# Pairing a minibinder with a strand beside charged helices

An exposed strand offers backbone hydrogen bonds, but a binder that pairs with it must also suit the surrounding side chains. On hypoxanthine/guanine phosphoribosyltransferase from Methanothermobacter thermautotrophicus, such a strand lies beside helices that mix small nonpolar residues with glutamates and arginines.

Target sequence: MLDKLKESLRNSPVIKKGEYDYFVNPVTDGIPLTEPELLEEVAEEIVRRFRPEADKIICIEAMGIHHATVLSLKTGIPFVVVRKRRYGLPGEVAVHQMTGYSEGELYINGVDSGDRVVVIDDVVSTGGTLLAVLEALREMDVDVRDVITVIDKGEGSRVVRERTGFTVKSLVKVDVIDGRVKVEDIPAGGPHD

Starting minibinder, 63 residues: REIYVIQLPDNILGVIVLDENPDGTHNYSITLKDKQKKEIRRGIVRDYEEAERKLKVFYKEFL

The binder's first strand pairs with target A94, H96 and M98, while its second and third strands reach the helix bearing target E135 and E139. All structures are modeled, and the binding effects estimated from them have not been tested by experiment. Each step makes substitutions in the incumbent, the best binder so far.

## Step 1

What happens with E20K and L63R?

Predicted affinity increases, and both substitutions enter the incumbent. Position 20, on the binder's second strand, and position 63, at its tail, become positively charged. Neither touches the target consistently before or after, so contacts do not explain the gain.

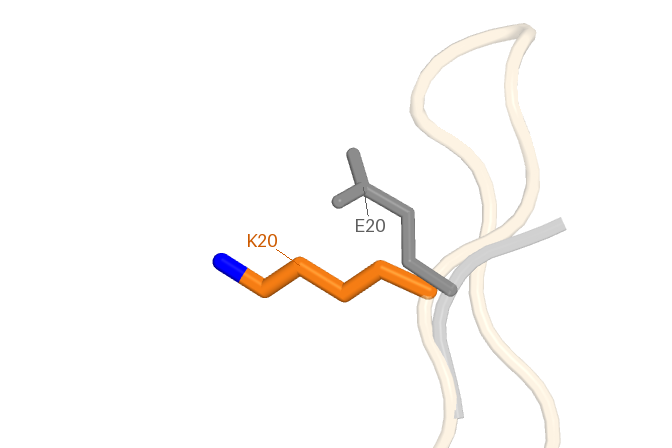
E20K, with no target residue near enough to draw; close-ups show old side chains in gray, new ones in orange and target residues in blue. Dashes in these pictures mark polar contacts in a single prediction; a bond that most other predictions lack is treated as absent in the text.

## Step 2

How does the first strand respond to E2W and Y4N?

Predicted affinity decreases sharply. In the incumbent, E2 rests on target A94 and hydrogen-bonds to target H96, while Y4 lies against target H96 and M98. The variant cannot be placed reliably, so added bulk at position 2 and the lost ring at position 4 are only possible causes.

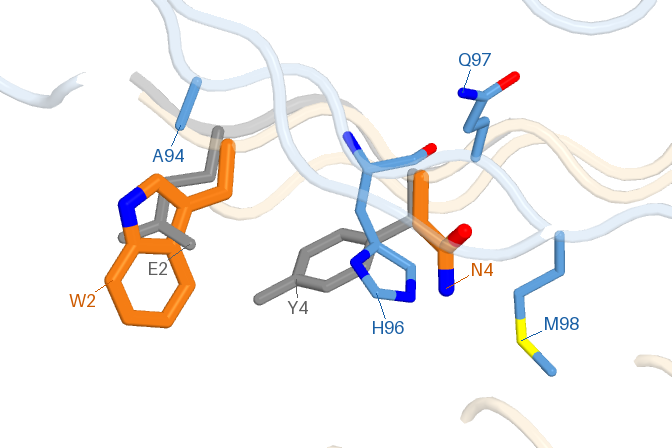
E2W and Y4N beside target A94, H96, Q97 and M98.

## Step 3

What do E2H, I3V and Y4F do together?

They decrease predicted affinity. Binder H2 still hydrogen-bonds to target H96, and F4 preserves the tyrosine's packing. Binder V3 keeps the backbone pairing but no longer reaches target V93. That lost nonpolar contact may contribute, although I3V is not tested alone.

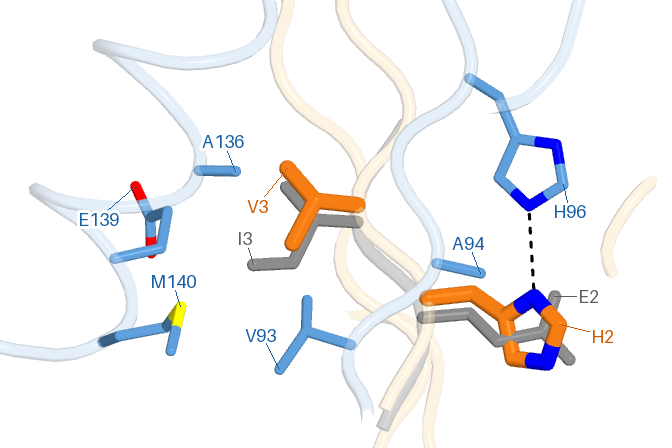
I3V and E2H near target V93, A94, H96 and A136.

## Step 4

What follows from R1Q, L8Y and E52R?

A large decrease in predicted affinity follows. The incumbent's R1 hydrogen-bonds to the backbones of target A94 and E139, its L8 backbone bonds to target R163, and its helix residue E52 grazes target M98. Without a dependable model of the new complex, the cause stays open.

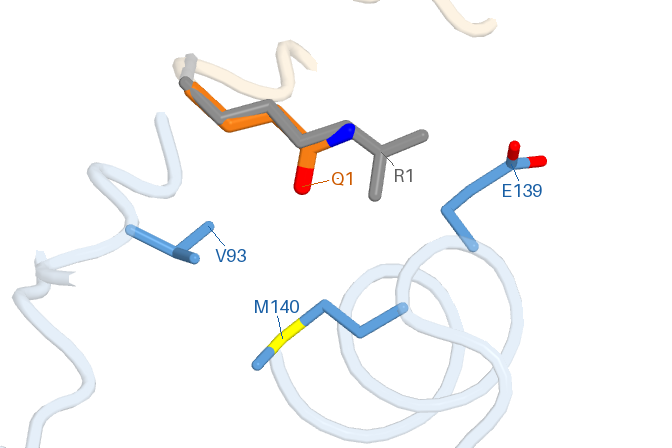
R1Q near target V93, E139 and M140.

## Step 5

How does the binder fare with I3L and L13R?

Its predicted affinity decreases steeply, and its placement becomes uncertain. Binder I3 normally fits against target V93, A136 and E139, and binder L13 against target E135. Leucine's different branching may spoil the first fit, or arginine may pack poorly despite the nearby acid.

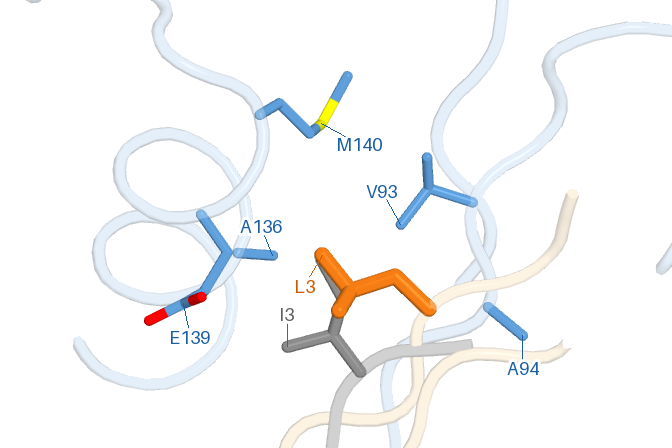
I3L among target V93, A94, A136, E139 and M140.

## Step 6

What is the effect of E2L with L13F?

Predicted affinity decreases greatly, and no trustworthy arrangement emerges. Leucine cannot reproduce the glutamate's side-chain hydrogen bond to target H96, and phenylalanine may be too bulky where binder L13 meets target E135. Either could be responsible.

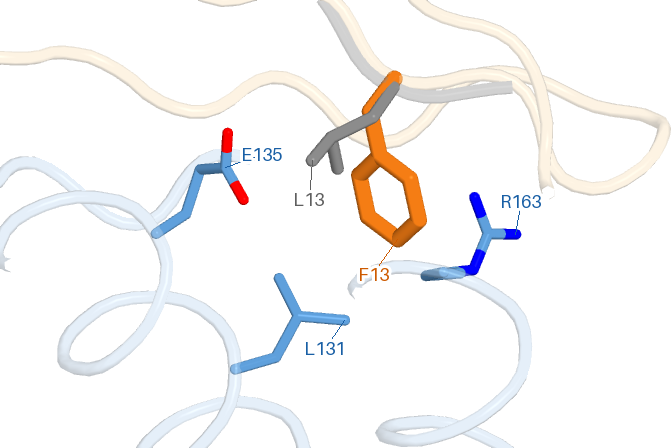
L13F overlaid on the earlier design's pose, near target L131, E135 and R163.

## Step 7

Where do G14A and R46K lead?

Predicted affinity increases, and both are carried forward. Neither the second-strand position 14 nor the loop position 46 holds a target contact. Elsewhere, binder E2 gains a salt bridge with target R86, and binder L13 reaches target L131. These gains may outweigh the loss of the R1 and I3 contacts with target E139 and of E2 packing against target A94.

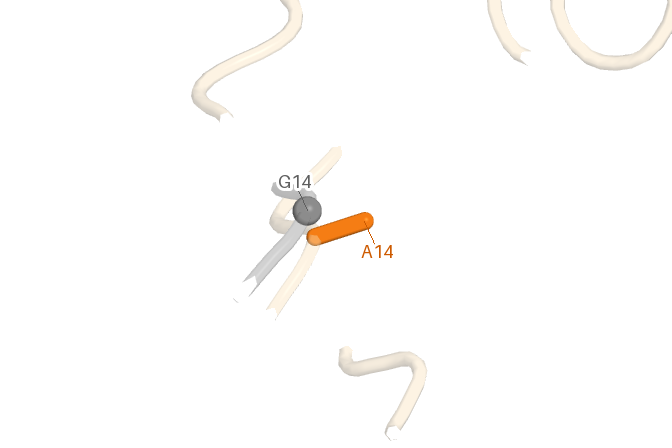
G14A, with no target residue within drawing distance.

## Step 8

What comes of the loop substitutions D10E and D34N?

Predicted affinity is essentially unchanged, so the incumbent stays. Neither position engages the target steadily in either form. Binder R1 regains its hydrogen bond to the backbone of target E139, without evident benefit.

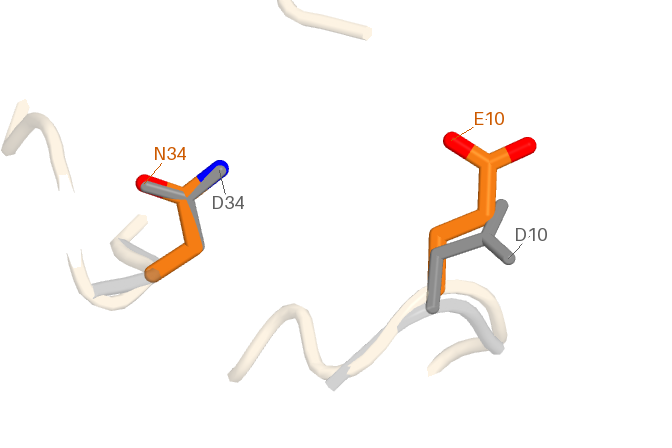
D10E and D34N, with no target residue close enough to show.

## Step 9

How does a variant with I6M and N11D compare?

Predicted affinity stays about level, and neither substitution is kept. Methionine lies against target M98 as isoleucine does. Binder D11 turns a hydrogen bond with target R163 into a salt bridge, and binder R1 again bonds to target E139. However, binder Q7 loses its backbone pairing with target M98, so the effects may cancel.

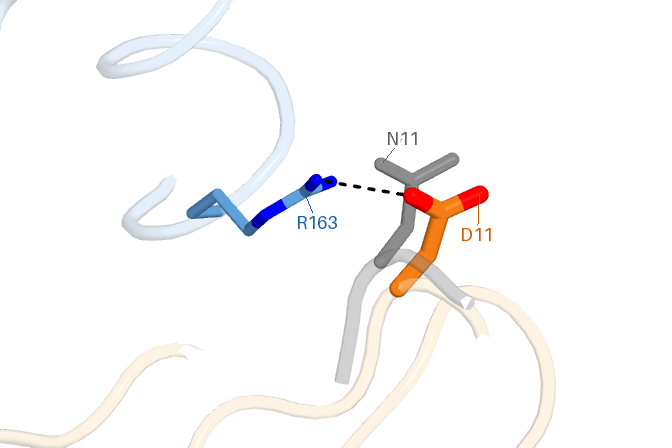
N11D beside target R163.

## Step 10

What results from E2D and V5A?

Predicted affinity decreases markedly. Aspartate keeps the hydrogen bond to target H96 but loses the salt bridge with target R86. Alanine keeps the backbone pairing and the contact with target A132 but loses target E135. Both side chains are shorter, suggesting that reach matters even when charge and strand pairing survive.

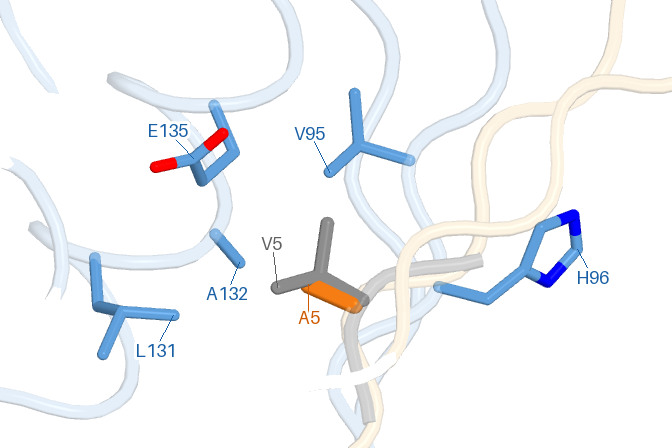
V5A near target V95, H96, L131, A132 and E135.

## Step 11

What happens when D10E is combined with I44K and Y59L?

Predicted affinity increases, making this the incumbent. The positions lie in a loop, the fourth strand and the helix, all without lasting target contacts. Binder R1 now rests on target V93 and bonds to the backbone of target E139. That bond also returns in steps 8 and 9 without a gain, so it is unlikely to be the whole explanation.

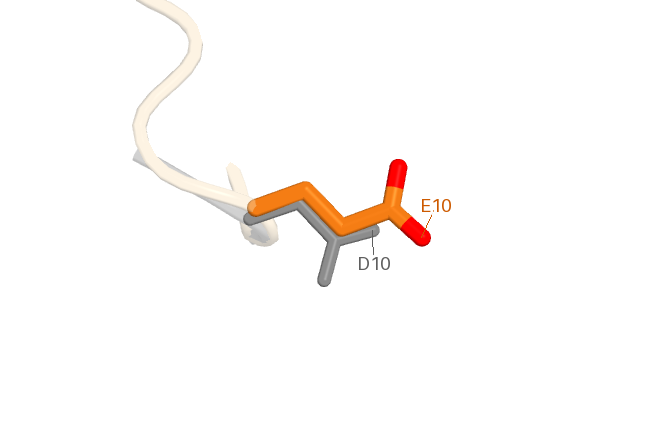
D10E, with no target residue near enough to appear.

## Step 12

How do V17D and K35R affect the design?

They bring a large decrease in predicted affinity and leave the binding geometry unresolved. The incumbent's V17 lies against target E139, while its loop residue K35 only brushes target E162. Aspartate beside glutamate could be repulsive, and it is also a poor strand former.

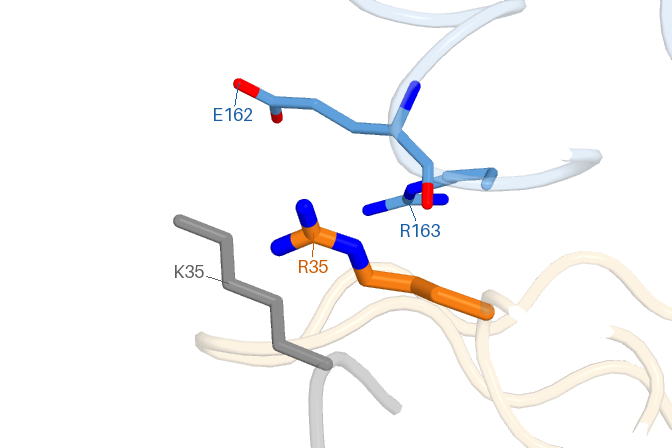
K35R overlaid on the earlier design's pose, near target E162 and R163.

## Step 13

What does pairing R1L with V15Y do?

Predicted affinity decreases sharply. Binder L1 retains contact with target V93 and A94 but loses the hydrogen bond to target E139. Binder Y15 touches target E135 but, unlike valine, misses E139. The links from binder E2 to target R86 and from binder Q7 to target R163 also vanish, suggesting a wider disturbance.

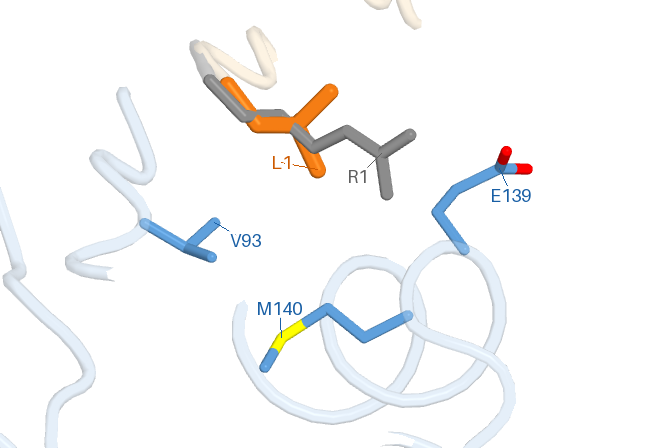
R1L beside target V93, E139 and M140.

## Step 14

What is the outcome of I3K and V17I?

There is a steep decrease in predicted affinity, with no reliable placement. Lysine would bring a charge to where binder I3 meets nonpolar target V93 and A136. That seems the likelier problem, though the larger isoleucine beside target E139 cannot be excluded.

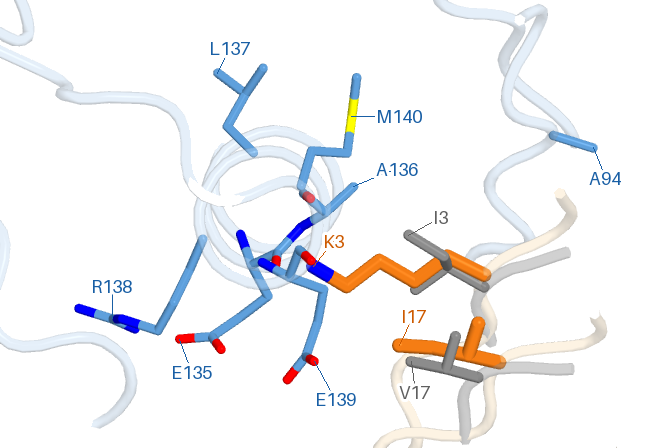
I3K and V17I overlaid on the earlier design's pose, near target A94, A136, E139 and M140.

## Step 15

How does the interface take E2R and K33Q?

Predicted affinity decreases. Binder R2 still hydrogen-bonds to target H96, but faces target R86 with a like charge instead of a salt bridge. On the third strand, Q33 trades lysine's salt bridge with target E135 for a bond to the backbone of target R163. Poorer charge matching plausibly explains the loss.

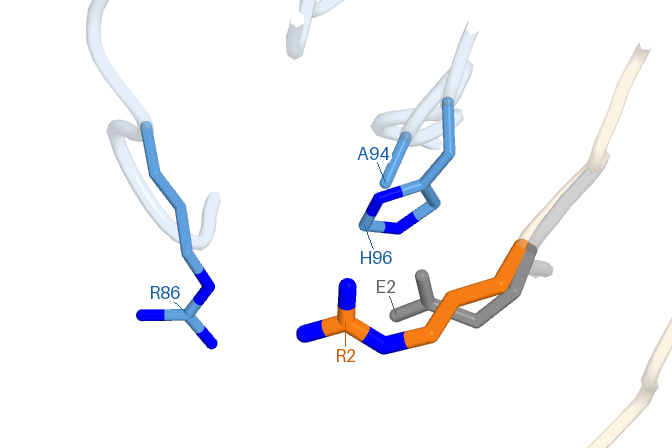
E2R with target R86, A94 and H96.

## Step 16

What happens when R1L accompanies K33F?

Predicted affinity decreases greatly. Leucine again forfeits the bond to target E139, and phenylalanine gives up the salt bridge with target E135, merely skimming target R138 and R163. The links from binder E2 to target R86 and from binder Q7 to target R163 disappear as in step 13, which shares R1L.

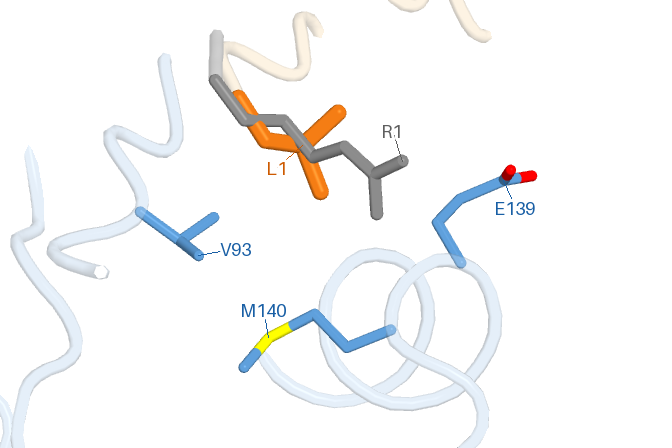
R1L near target V93, E139 and M140.

## Step 17

What about R1M with K33H?

This pair decreases predicted affinity. Methionine preserves contact with target V93 and A94 but lacks the bond to target E139. Histidine settles against target R163 and leaves target E135 without the salt bridge. Packing apparently does not make up for these polar interactions.

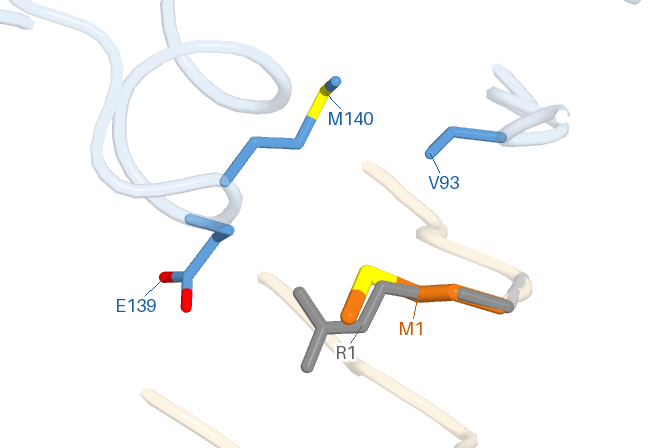
R1M beside target V93, E139 and M140.

## Step 18

How do R1Q and K35R perform together?

Predicted affinity decreases. Binder Q1 keeps its backbone pairing with target A94 but loses target V93 and E139. Binder R35 forms a salt bridge with target E162, which lysine only brushes, yet also approaches positively charged target R158. That repulsion or the losses at position 1 may outweigh the new attraction.

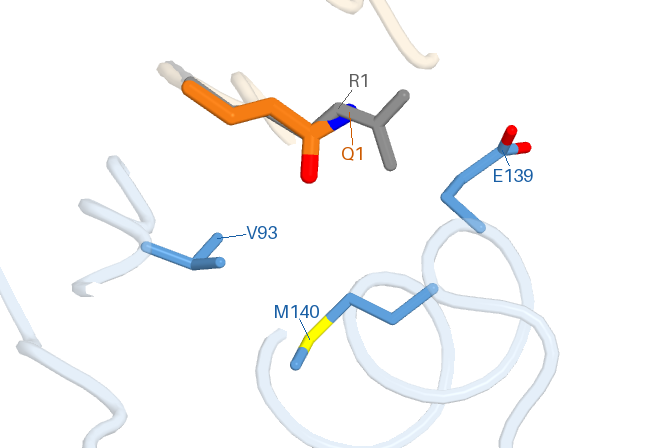
R1Q with target V93, E139 and M140.

## What the predictions favor

The best design comes from step 11 and carries D10E, G14A, E20K, I44K, R46K, Y59L and L63R. Its predicted affinity is far above the starting design's, and its interface is modeled with confidence.

Final sequence: REIYVIQLPENILAVIVLDKNPDGTHNYSITLKDKQKKEIRRGKVKDYEEAERKLKVFLKEFR

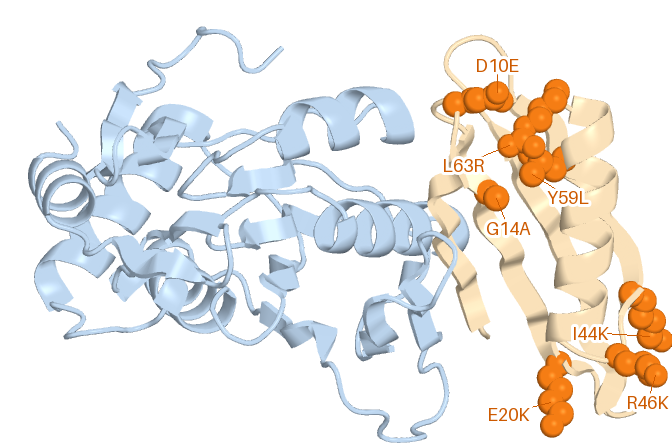
The final complex, with the target pale blue, the binder pale orange and side chains that differ from the start as orange spheres.

None of the retained substitutions contacts the target steadily, so their benefit is presumably indirect. Because substitutions always come in groups, preferences at single positions remain inferences.

The predictions favor a binder whose positions 1, 3, 5 and 7 pair with the backbone of target A94, H96 and M98. Nonpolar side chains supply the packing: I3 against target V93 and A136, V5 against target A132 and E135, and L13, V15 and V17 along the same target helix. Binder Y4 and I6 cover target H96 and M98.

Around this core, the models prefer polar side chains with enough reach: arginine at position 1 for target V93 and the E139 backbone, glutamate at 2 for target R86 and H96, and lysine at 33 for target E135. Binder Q7 and N11 hydrogen-bond to target R163, and I6M with N11D is tolerated. The changes to avoid are shortening, enlarging or charging the nonpolar residues facing the target helix, and giving up the charge or length of binder R1, E2 and K33.